Edits to a nanobody against BEN domain-containing protein 5-like

The target, BEN domain-containing protein 5-like from Clupeocephala (possibly a single domain of it): MEKKDGKIHIGTDIWLREEVWRKIDSTTKDSLFVKELAVAIWGTAELMGRSVSGKDCPSKTTEAKPPLTPCKLGTVKECFRGWLIKQNMEKTEREKREKLSGYLISQKIQDLLKKGKKQLK

The starting nanobody (VHH): QVQLQESGGGLVQPGGSLRLSCAASGLTISLREVSWYRQAPGKERELVATTLSIMNVTQYADSVKGRFTISRDNAKNTVSLQMNSLKPEDTAVYYCNLRRYYGDGYYDYWGQGTQVTVSS

Predicted structure:
């Protein structure tokens, strides 16, 4: 991996602090890997303003939110695939789990929206 | 425009070695999954080796483990396949593949292939 000034290059214009990447890479759960990586790439504010596909969010508003940035979403998927490969899992199981990245990011967005409501109280 | 160009194929005796190279243009390999595939006449294309630089991951087909080594040179934007202890069953056209993830999918880019022939 390419490193520069304490950051690691993980996508086209995506650089993470090395300690942030190391913590994410050391996780043992799919959900934690994908969700923490999404927060590291977009930040909580940007995630809360977007949806994975750009479709309407029936639980919150009638207006569609803009989709996640395609190159950043591609980076999440590629990182997740590599993380799964490192675990020596069978190809069919790996591919099944890879398909869940969008769902996991959507779950994180909903969690952040709920947490934001609690903090306003 | 993304282009991949394989080189280094040829005729070699059993037990010999070859080093294949894949030069990429139009897209950097430093962040991409790059793989070598091979296809023998009358057979399906099969995965030989994969490197994914983001995670520093390599994978090999069981039939080539311990004999083949995939490596990358990000400065030259190239991926290489060192093939040692070659056997007649390694005879095939070898293809370089670059996979680019984008949005909810991916694009595959293929080279034109380079012939490897292992024969007495």
């Amino acid at each position: 991996m390419e490193k520069k000034d304490g950051k690691i290059h993980i996508g086209t214009d995506i650089w993470l602090r090395e300690e942030v990447w190391r913590k994410i890479d050391s996780t043992t759960k799919d959900s934690l890997f994908v969700k923490e990586l999404a927060v590291a790439i977009w930040g909580t504010a940007e995630l809360m303003g977007r949806s994975v596909s750009g479709k309407d969010c029936p639980s919150k508003t009638t207006e569609a939110k803009p989709p996640l940035t395609p190159c950043k979403l591609g980076t999440v998927k590629e990182c997740f695939r590599g993380w799964l490969i490192k675990q020596n899992m069978e190809k069919t199981e790996r591919e099944k789990r890879e398909k869940l990245s969008g769902y996991l990011i959507s779950q994180k967005i909903q969690d952040l929206l709920k947490k934001g409501k609690k903090q306003l109280k | 425009q993304v282009q991949l160009q394989e080189s280094g194929g040829g005729l070699v005796q059993p037990g010999g070695s070859l080093r294949l190279s894949c030069a990429a243009s139009g897209l950097t390999i430093s962040l991409r999954e790059v793989s070598w595939y091979r296809q023998a006449p009358g057979k399906e294309r099969e995965l030989v080796a994969t490197t994914l630089s983001i995670m520093n991951v390599t994978q090999y087909a069981d039939s080539v483990k311990g004999r083949f080594t995939i490596s990358r040179d990000n400065a030259k934007n190239t991926v290489s396949l060192q093939m040692n202890s070659l056997k007649p069953e390694d005879t095939a056209v070898y293809y370089c593949n670059l996979r680019r993830y984008y949005g909810d999918g991916y694009y595959d880019y293929w080279g034109q292939g380079t012939q490897v022939t292992v024969s007495s």

The site was a largely helical surface running from target P70 to K86, where charged K77, E78 and R81 lay among less polar residues, together with a neighbouring strand, H9 to G11. The binder's CDR1 met the strand and the charged middle, CDR2 lay around target C79 to K86, and CDR3 reached toward P70. Residues are numbered sequentially along each chain, not by an antibody scheme. All structures and binding effects described here came from computation, not measurement. Every edit was in the binder, and each variant was compared with the working design, the best found up to that point.

Y102I was predicted to weaken binding to the target. The CDR3 tyrosine had rested against target P70 and C71, and with isoleucine the complex could not be placed reliably. Aromatic rings stack well on proline, and a shorter, branched side chain may have been unable to cover the same surface. The starting sequence remained the working design.

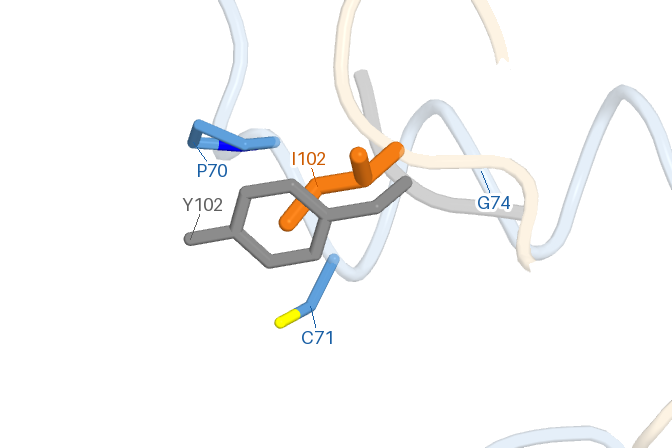
Y102I beside target P70, C71 and G74, with the old side chain in gray, the new one in orange and target residues in blue. These views use one predicted model apiece and draw its polar contacts as dashes; the discussion ignores those that don't recur across predictions.

The combined R32K, L52G and I54V change hurt predicted binding badly and left no dependable pose. In CDR1, R32 had only grazed target T12 and E78. In CDR2, L52 had lain against target E78, and I54 against M1, I10 and C79. Both CDR2 edits removed nonpolar bulk, which plausibly loosened the fit, although the three effects could not be separated.

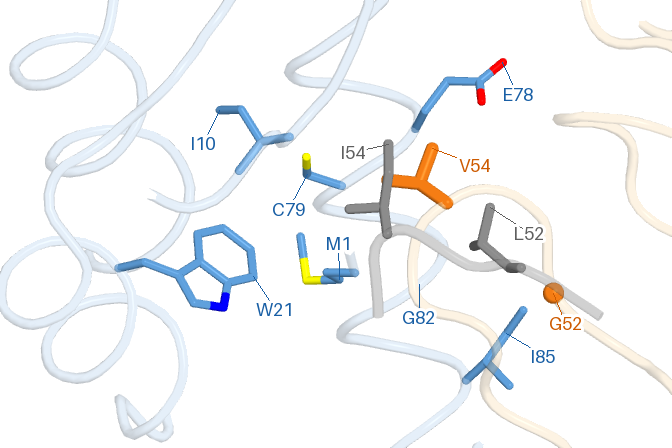
I54V and L52G with target M1, I10, W21, E78, C79, G82 and I85.

With L31N and G103I engineered into the binder, the target was expected to find it a much looser partner. L31 had covered target H9 and G11 on the strand, while G103 had formed a backbone-to-backbone hydrogen bond with target P70. The variant's position was uncertain. Glycine permits backbone angles that isoleucine resists, so the CDR3 loop may have been distorted, but the polar asparagine could also have contributed.

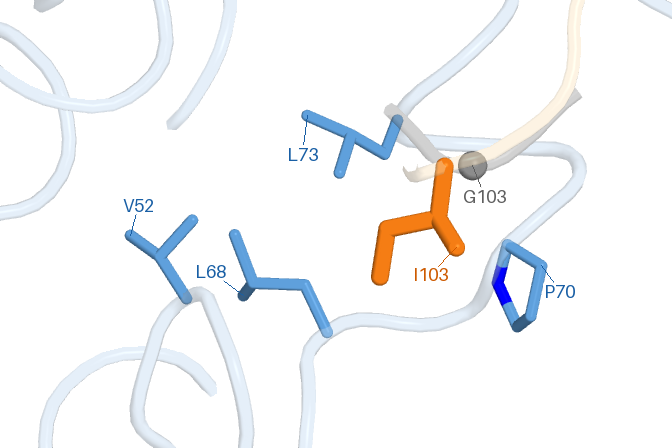
G103I, laid onto the earlier design's pose, with target V52, L68, P70 and L73.

R99E greatly weakened predicted binding. R99, in CDR3, had sat close to the like charge of target R81, so reversing it looked favorable on paper, yet no credible complex emerged. The contacts did not explain this. One possibility is that binder E33 already paired with R81, and a second acid nearby was unwelcome.

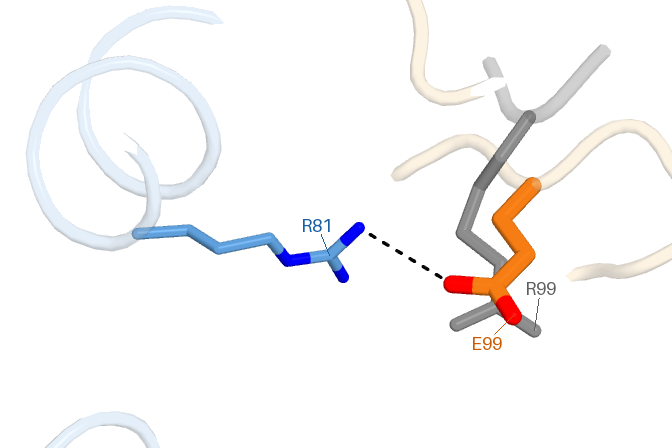
R99E beside target R81.

The L31S, V57H and Y101H change was computed to hurt binding severely, and the binding mode became unclear. It disturbed all three loops: L31 at the target strand, V57 against target I85 and K86, and Y101, which had lain along target G74, E78 and R81 and hydrogen-bonded to R81. Each replacement was more polar, so lost nonpolar contact was a reasonable suspect, though no single edit could be blamed.

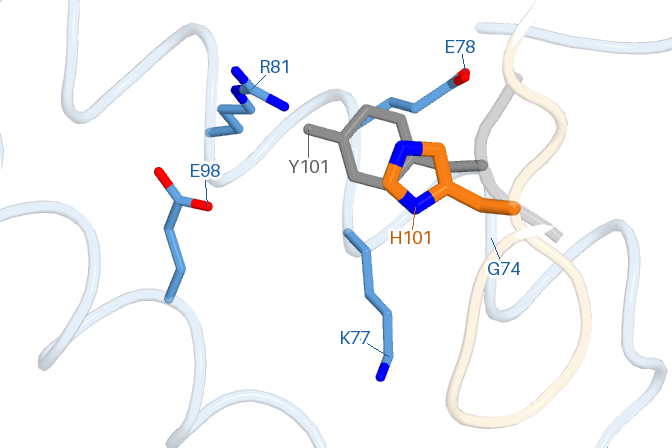
Y101H with target G74, K77, E78, R81 and E98.

Given Y101R alone, the binder was predicted to be a far looser partner for the target. No reliable arrangement replaced the tyrosine's contacts with target G74, E78 and R81. Arginine might in principle pair with E78, but it lacks the ring and would bring positive charge close to target K77 and R81. This stretch seemed better suited to a flat, neutral side chain.

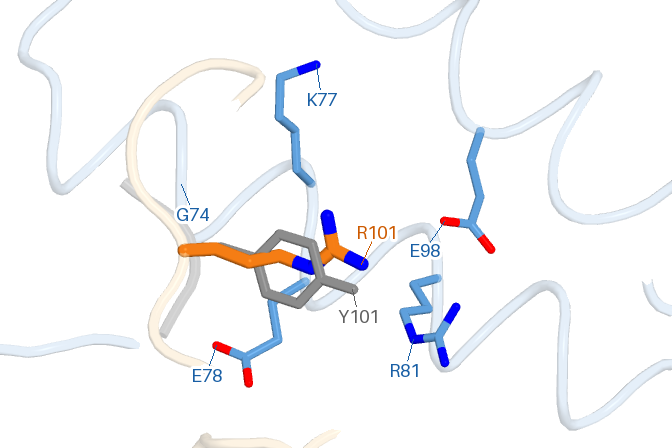
Y101R, laid onto the earlier design's pose, with target G74, K77, E78, R81 and E98.

Y102D and G103D together sharply weakened modelled binding, again without a trustworthy pose. They replaced both the ring against target P70 and C71 and the glycine bonded to the P70 backbone. Carboxylates are costly to remove from water and probably suited this uncharged patch poorly, especially with binder D104 next in line. The working design was still the starting sequence.

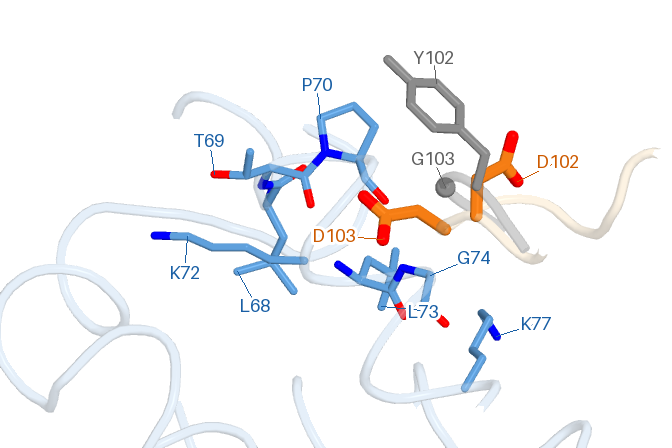
G103D and Y102D, laid onto the earlier design's pose, with target L68, T69, P70, K72, L73, G74 and K77.

The M55F and R100Y change helped predicted binding. M55, in CDR2, had contacted target W21, G82, W83 and K86, and phenylalanine kept these while also reaching target D25 and F33. A rigid ring plausibly filled this aromatic-rich hollow better than methionine. R100 had made no lasting contact and Y100 merely brushed target C71, while binder R32 gained a hydrogen bond to target T12. The contacts pointed toward F55, but neither edit was tested alone. Both were carried into the working design.

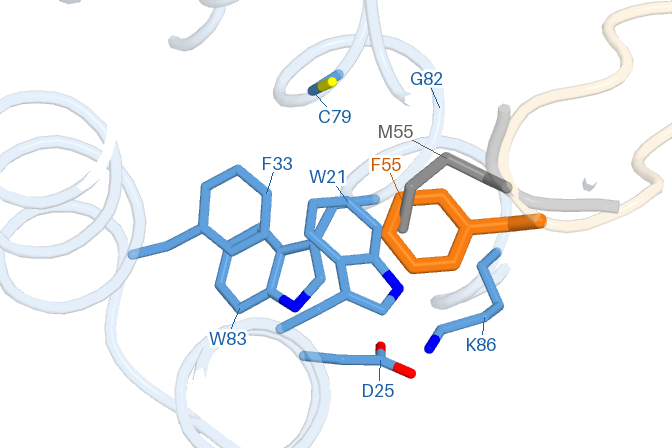
M55F with target W21, D25, F33, C79, G82, W83 and K86.

With L31E, E33L and R99E introduced together, the target was predicted to find the binder a tighter partner. The pose shifted. L31 had lain on target H9, I10 and G11, whereas E31 only skimmed H9, G11 and T12. E33 gave up a salt bridge to target R81 and a backbone hydrogen bond to E78, and L33 instead leaned on R81 and I85. Position 99, previously just touching target E78, now formed salt bridges with target K91 and R94, although E95 and E98 were close.

Elsewhere, binder F55 gained target M1 and C79 but lost D25, and binder Q59 bonded to the backbone of target I85. The bond from binder R32 to target T12 and the contact of binder I54 with target C79 disappeared. Since R99E had fared poorly alone in the starting sequence, its effect evidently depended on context, perhaps on removal of the acid at 33. All three edits joined the working design.

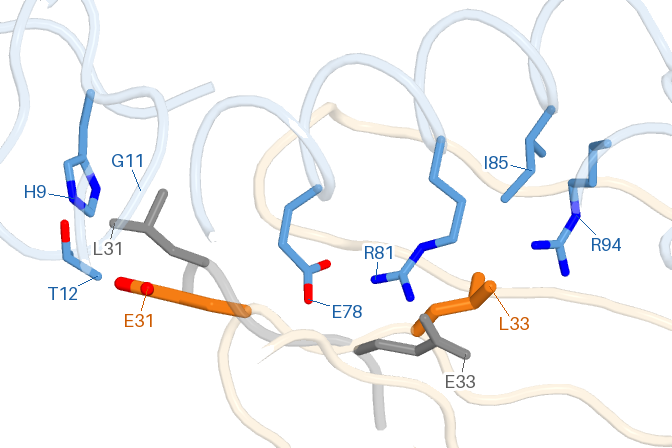
L31E and E33L with target H9, G11, T12, E78, R81, I85 and R94.

Y100A with D108E was predicted to weaken binding greatly. Alanine grazed target E78 and R81 much as tyrosine had, and E108 preserved the salt bridge from D108 to target K91 while no longer lying close to E95. Binder Y106 lost its hold on target K91 and E95, but binder R32, F55 and V57 gained contacts. These exchanges did not account for so large a loss; Y100 may have supported the shape of CDR3. Neither edit was kept.

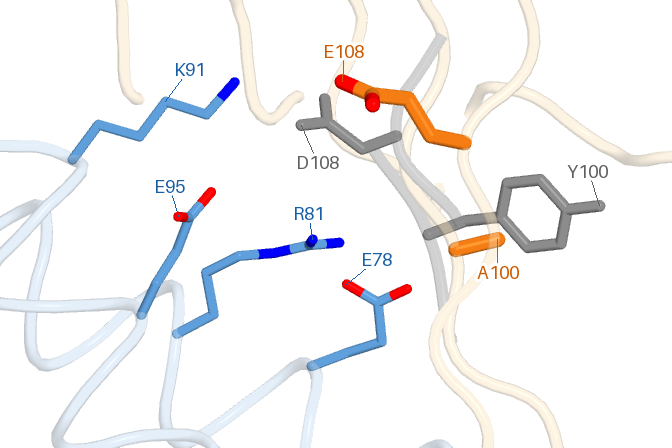
D108E and Y100A with target E78, R81, K91 and E95.

The L33P, Y100F and Y101M change hurt computed binding heavily and left the complex poorly defined. L33 had contacted target R81 and I85, and Y100 had been peripheral. Y101 had spanned target K77, E78, R81 and E98, with a backbone hydrogen bond to E78 and another hydrogen bond to E98. Methionine offers neither ring nor hydroxyl, and proline could have strained CDR1, so there was more than one plausible cause.

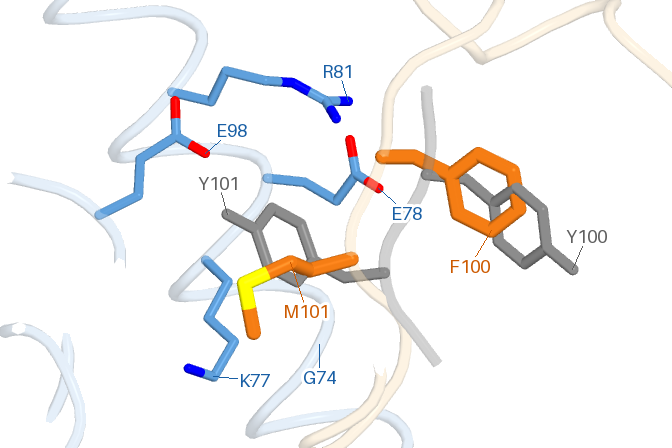
Y101M and Y100F, laid onto the earlier design's pose, with target G74, K77, E78, R81 and E98.

Carrying L33E and G103D, the binder was expected to be a much looser partner, and it could not be docked with confidence. The first edit replaced the leucine against target R81 and I85 and restored the acidic pair at binder 33 and 99. The second put a charge where glycine had passed lightly over target P70, L73, G74 and K77. Either charge crowding or loss of the glycine could have been responsible.

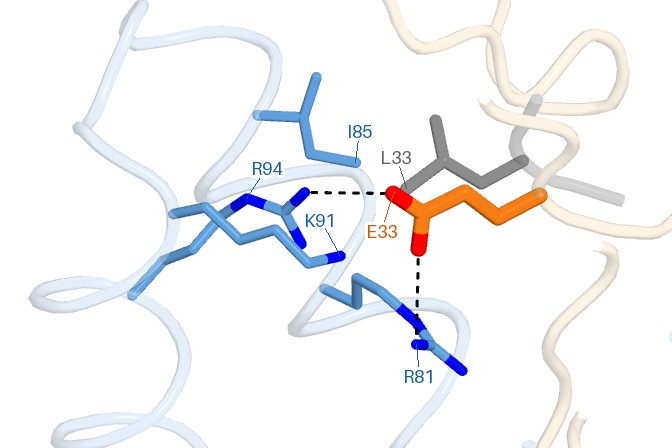
L33E with target R81, I85, K91 and R94.

L33E, E99Q and G103I together strongly weakened predicted binding, with no convincing pose. Neutral glutamine avoided the acidic pair, but it could not retain the salt bridges from E99 to target K91 and R94. Because the leucine beside target R81 and the glycine near P70 were also replaced, this variant did not settle whether those acids interfered with each other.

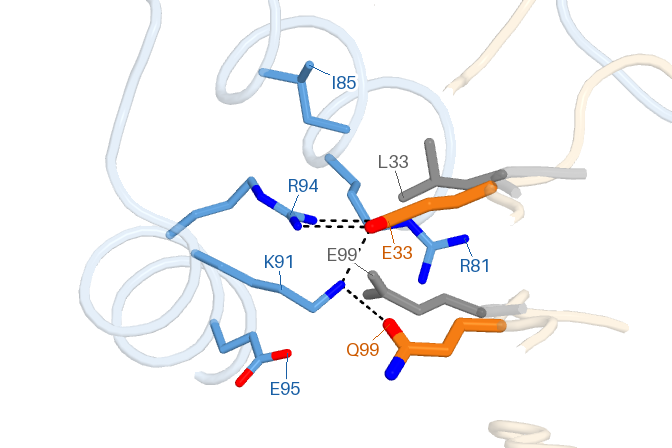
E99Q and L33E with target R81, I85, K91, R94 and E95.

The Y101F and G103Y change was very damaging to predicted binding. F101 kept the tyrosine's packing and its backbone bond to target E78 but, lacking a hydroxyl, lost the hydrogen bond to target E98. Y103 settled against target P70, and binder Y106 lost its packing against target E95. The missing hydroxyl or a less flexible loop may have outweighed the added contact. The working design stayed as it was.

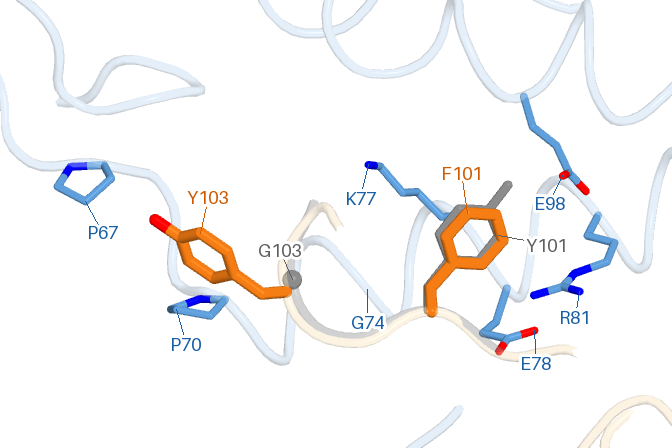
Y101F and G103Y with target P67, P70, G74, K77, E78, R81 and E98.

With Y106L engineered into CDR3, the target was predicted to find the binder a tighter partner. Y106 had hydrogen-bonded to target K91 and E95 and rested against E95, whereas leucine only brushed R81. Binder E31 gained packing with target G11, framework L47 with K91, and V57 with I85, while binder L33 and Q59 lost their contacts with I85. The smaller side chain perhaps let the nanobody settle differently, and the exposed hydrogen bonds may have been worth little. Y106L was carried forward.

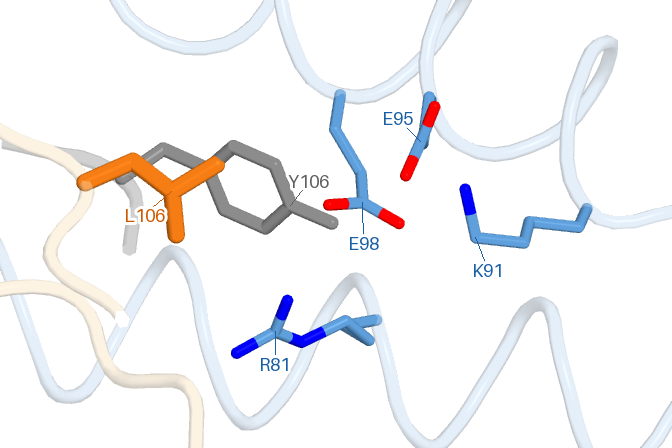
Y106L with target R81, K91, E95 and E98.

D104Y left predicted binding essentially unchanged. D104 had formed a salt bridge with target K77. Tyrosine instead hydrogen-bonded to the backbone of target V52 and S53 and lay against those residues and L73. The two sets of interactions appeared to be of similar value, and the working design retained D104.

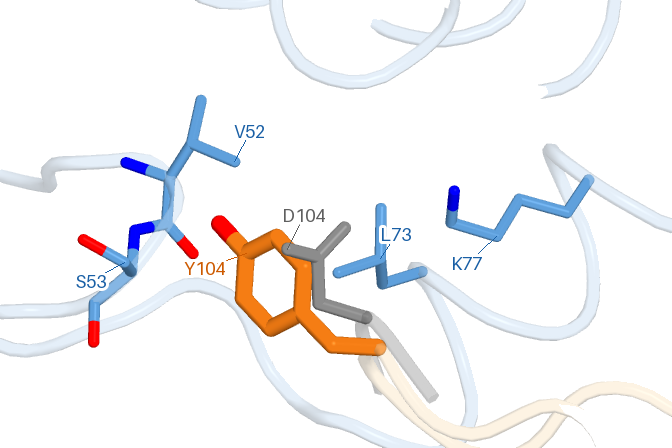
D104Y with target V52, S53, L73 and K77.

The best design overall carried L31E, E33L, M55F, R99E, R100Y and Y106L: QVQLQESGGGLVQPGGSLRLSCAASGLTISERLVSWYRQAPGKERELVATTLSIFNVTQYADSVKGRFTISRDNAKNTVSLQMNSLKPEDTAVYYCNLEYYYGDGLYDYWGQGTQVTVSS

Its predicted binding was far better than that of the start, and its interface was modelled with confidence. In this model, binder E99 paired with target R81 rather than K91 and R94, and F55 lay against target M1, I10, E78 and C79, so the exact partners of both depended on the pose. Binder E31 bonded to the backbone of target T12, and Q59 to target R94 and the M89 backbone. Framework Y37 and L47 flanked target K91.

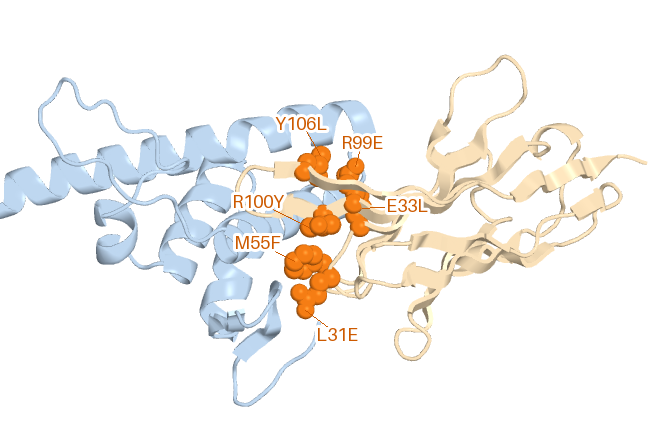
The whole final complex, with the target in pale blue, the binder in pale orange and side chains that differ from the start as orange spheres.

Taken together, the predictions favored a CDR3 with tyrosine at 101, along target G74 to R81 and bonded to E98, and tyrosine at 102, against target P70 and C71. They also favored glycine at 103: every variant replacing it fared much worse, although it was never edited alone. Leucine was preferred to tyrosine at 106, and 104 accepted aspartate or tyrosine. In CDR2 they favored nonpolar side chains, with I54 and aromatic F55 near target I10 and C79, and V57 against I85 and K86. Near target R81 they favored leucine at 33 with glutamate at 99, adopted along with E31 and in the presence of Y100. The predictions argued against arginine at 101, isoleucine at 102 and acids at both 33 and 99, and, less directly, against trimming CDR2 or placing charges beside target P70.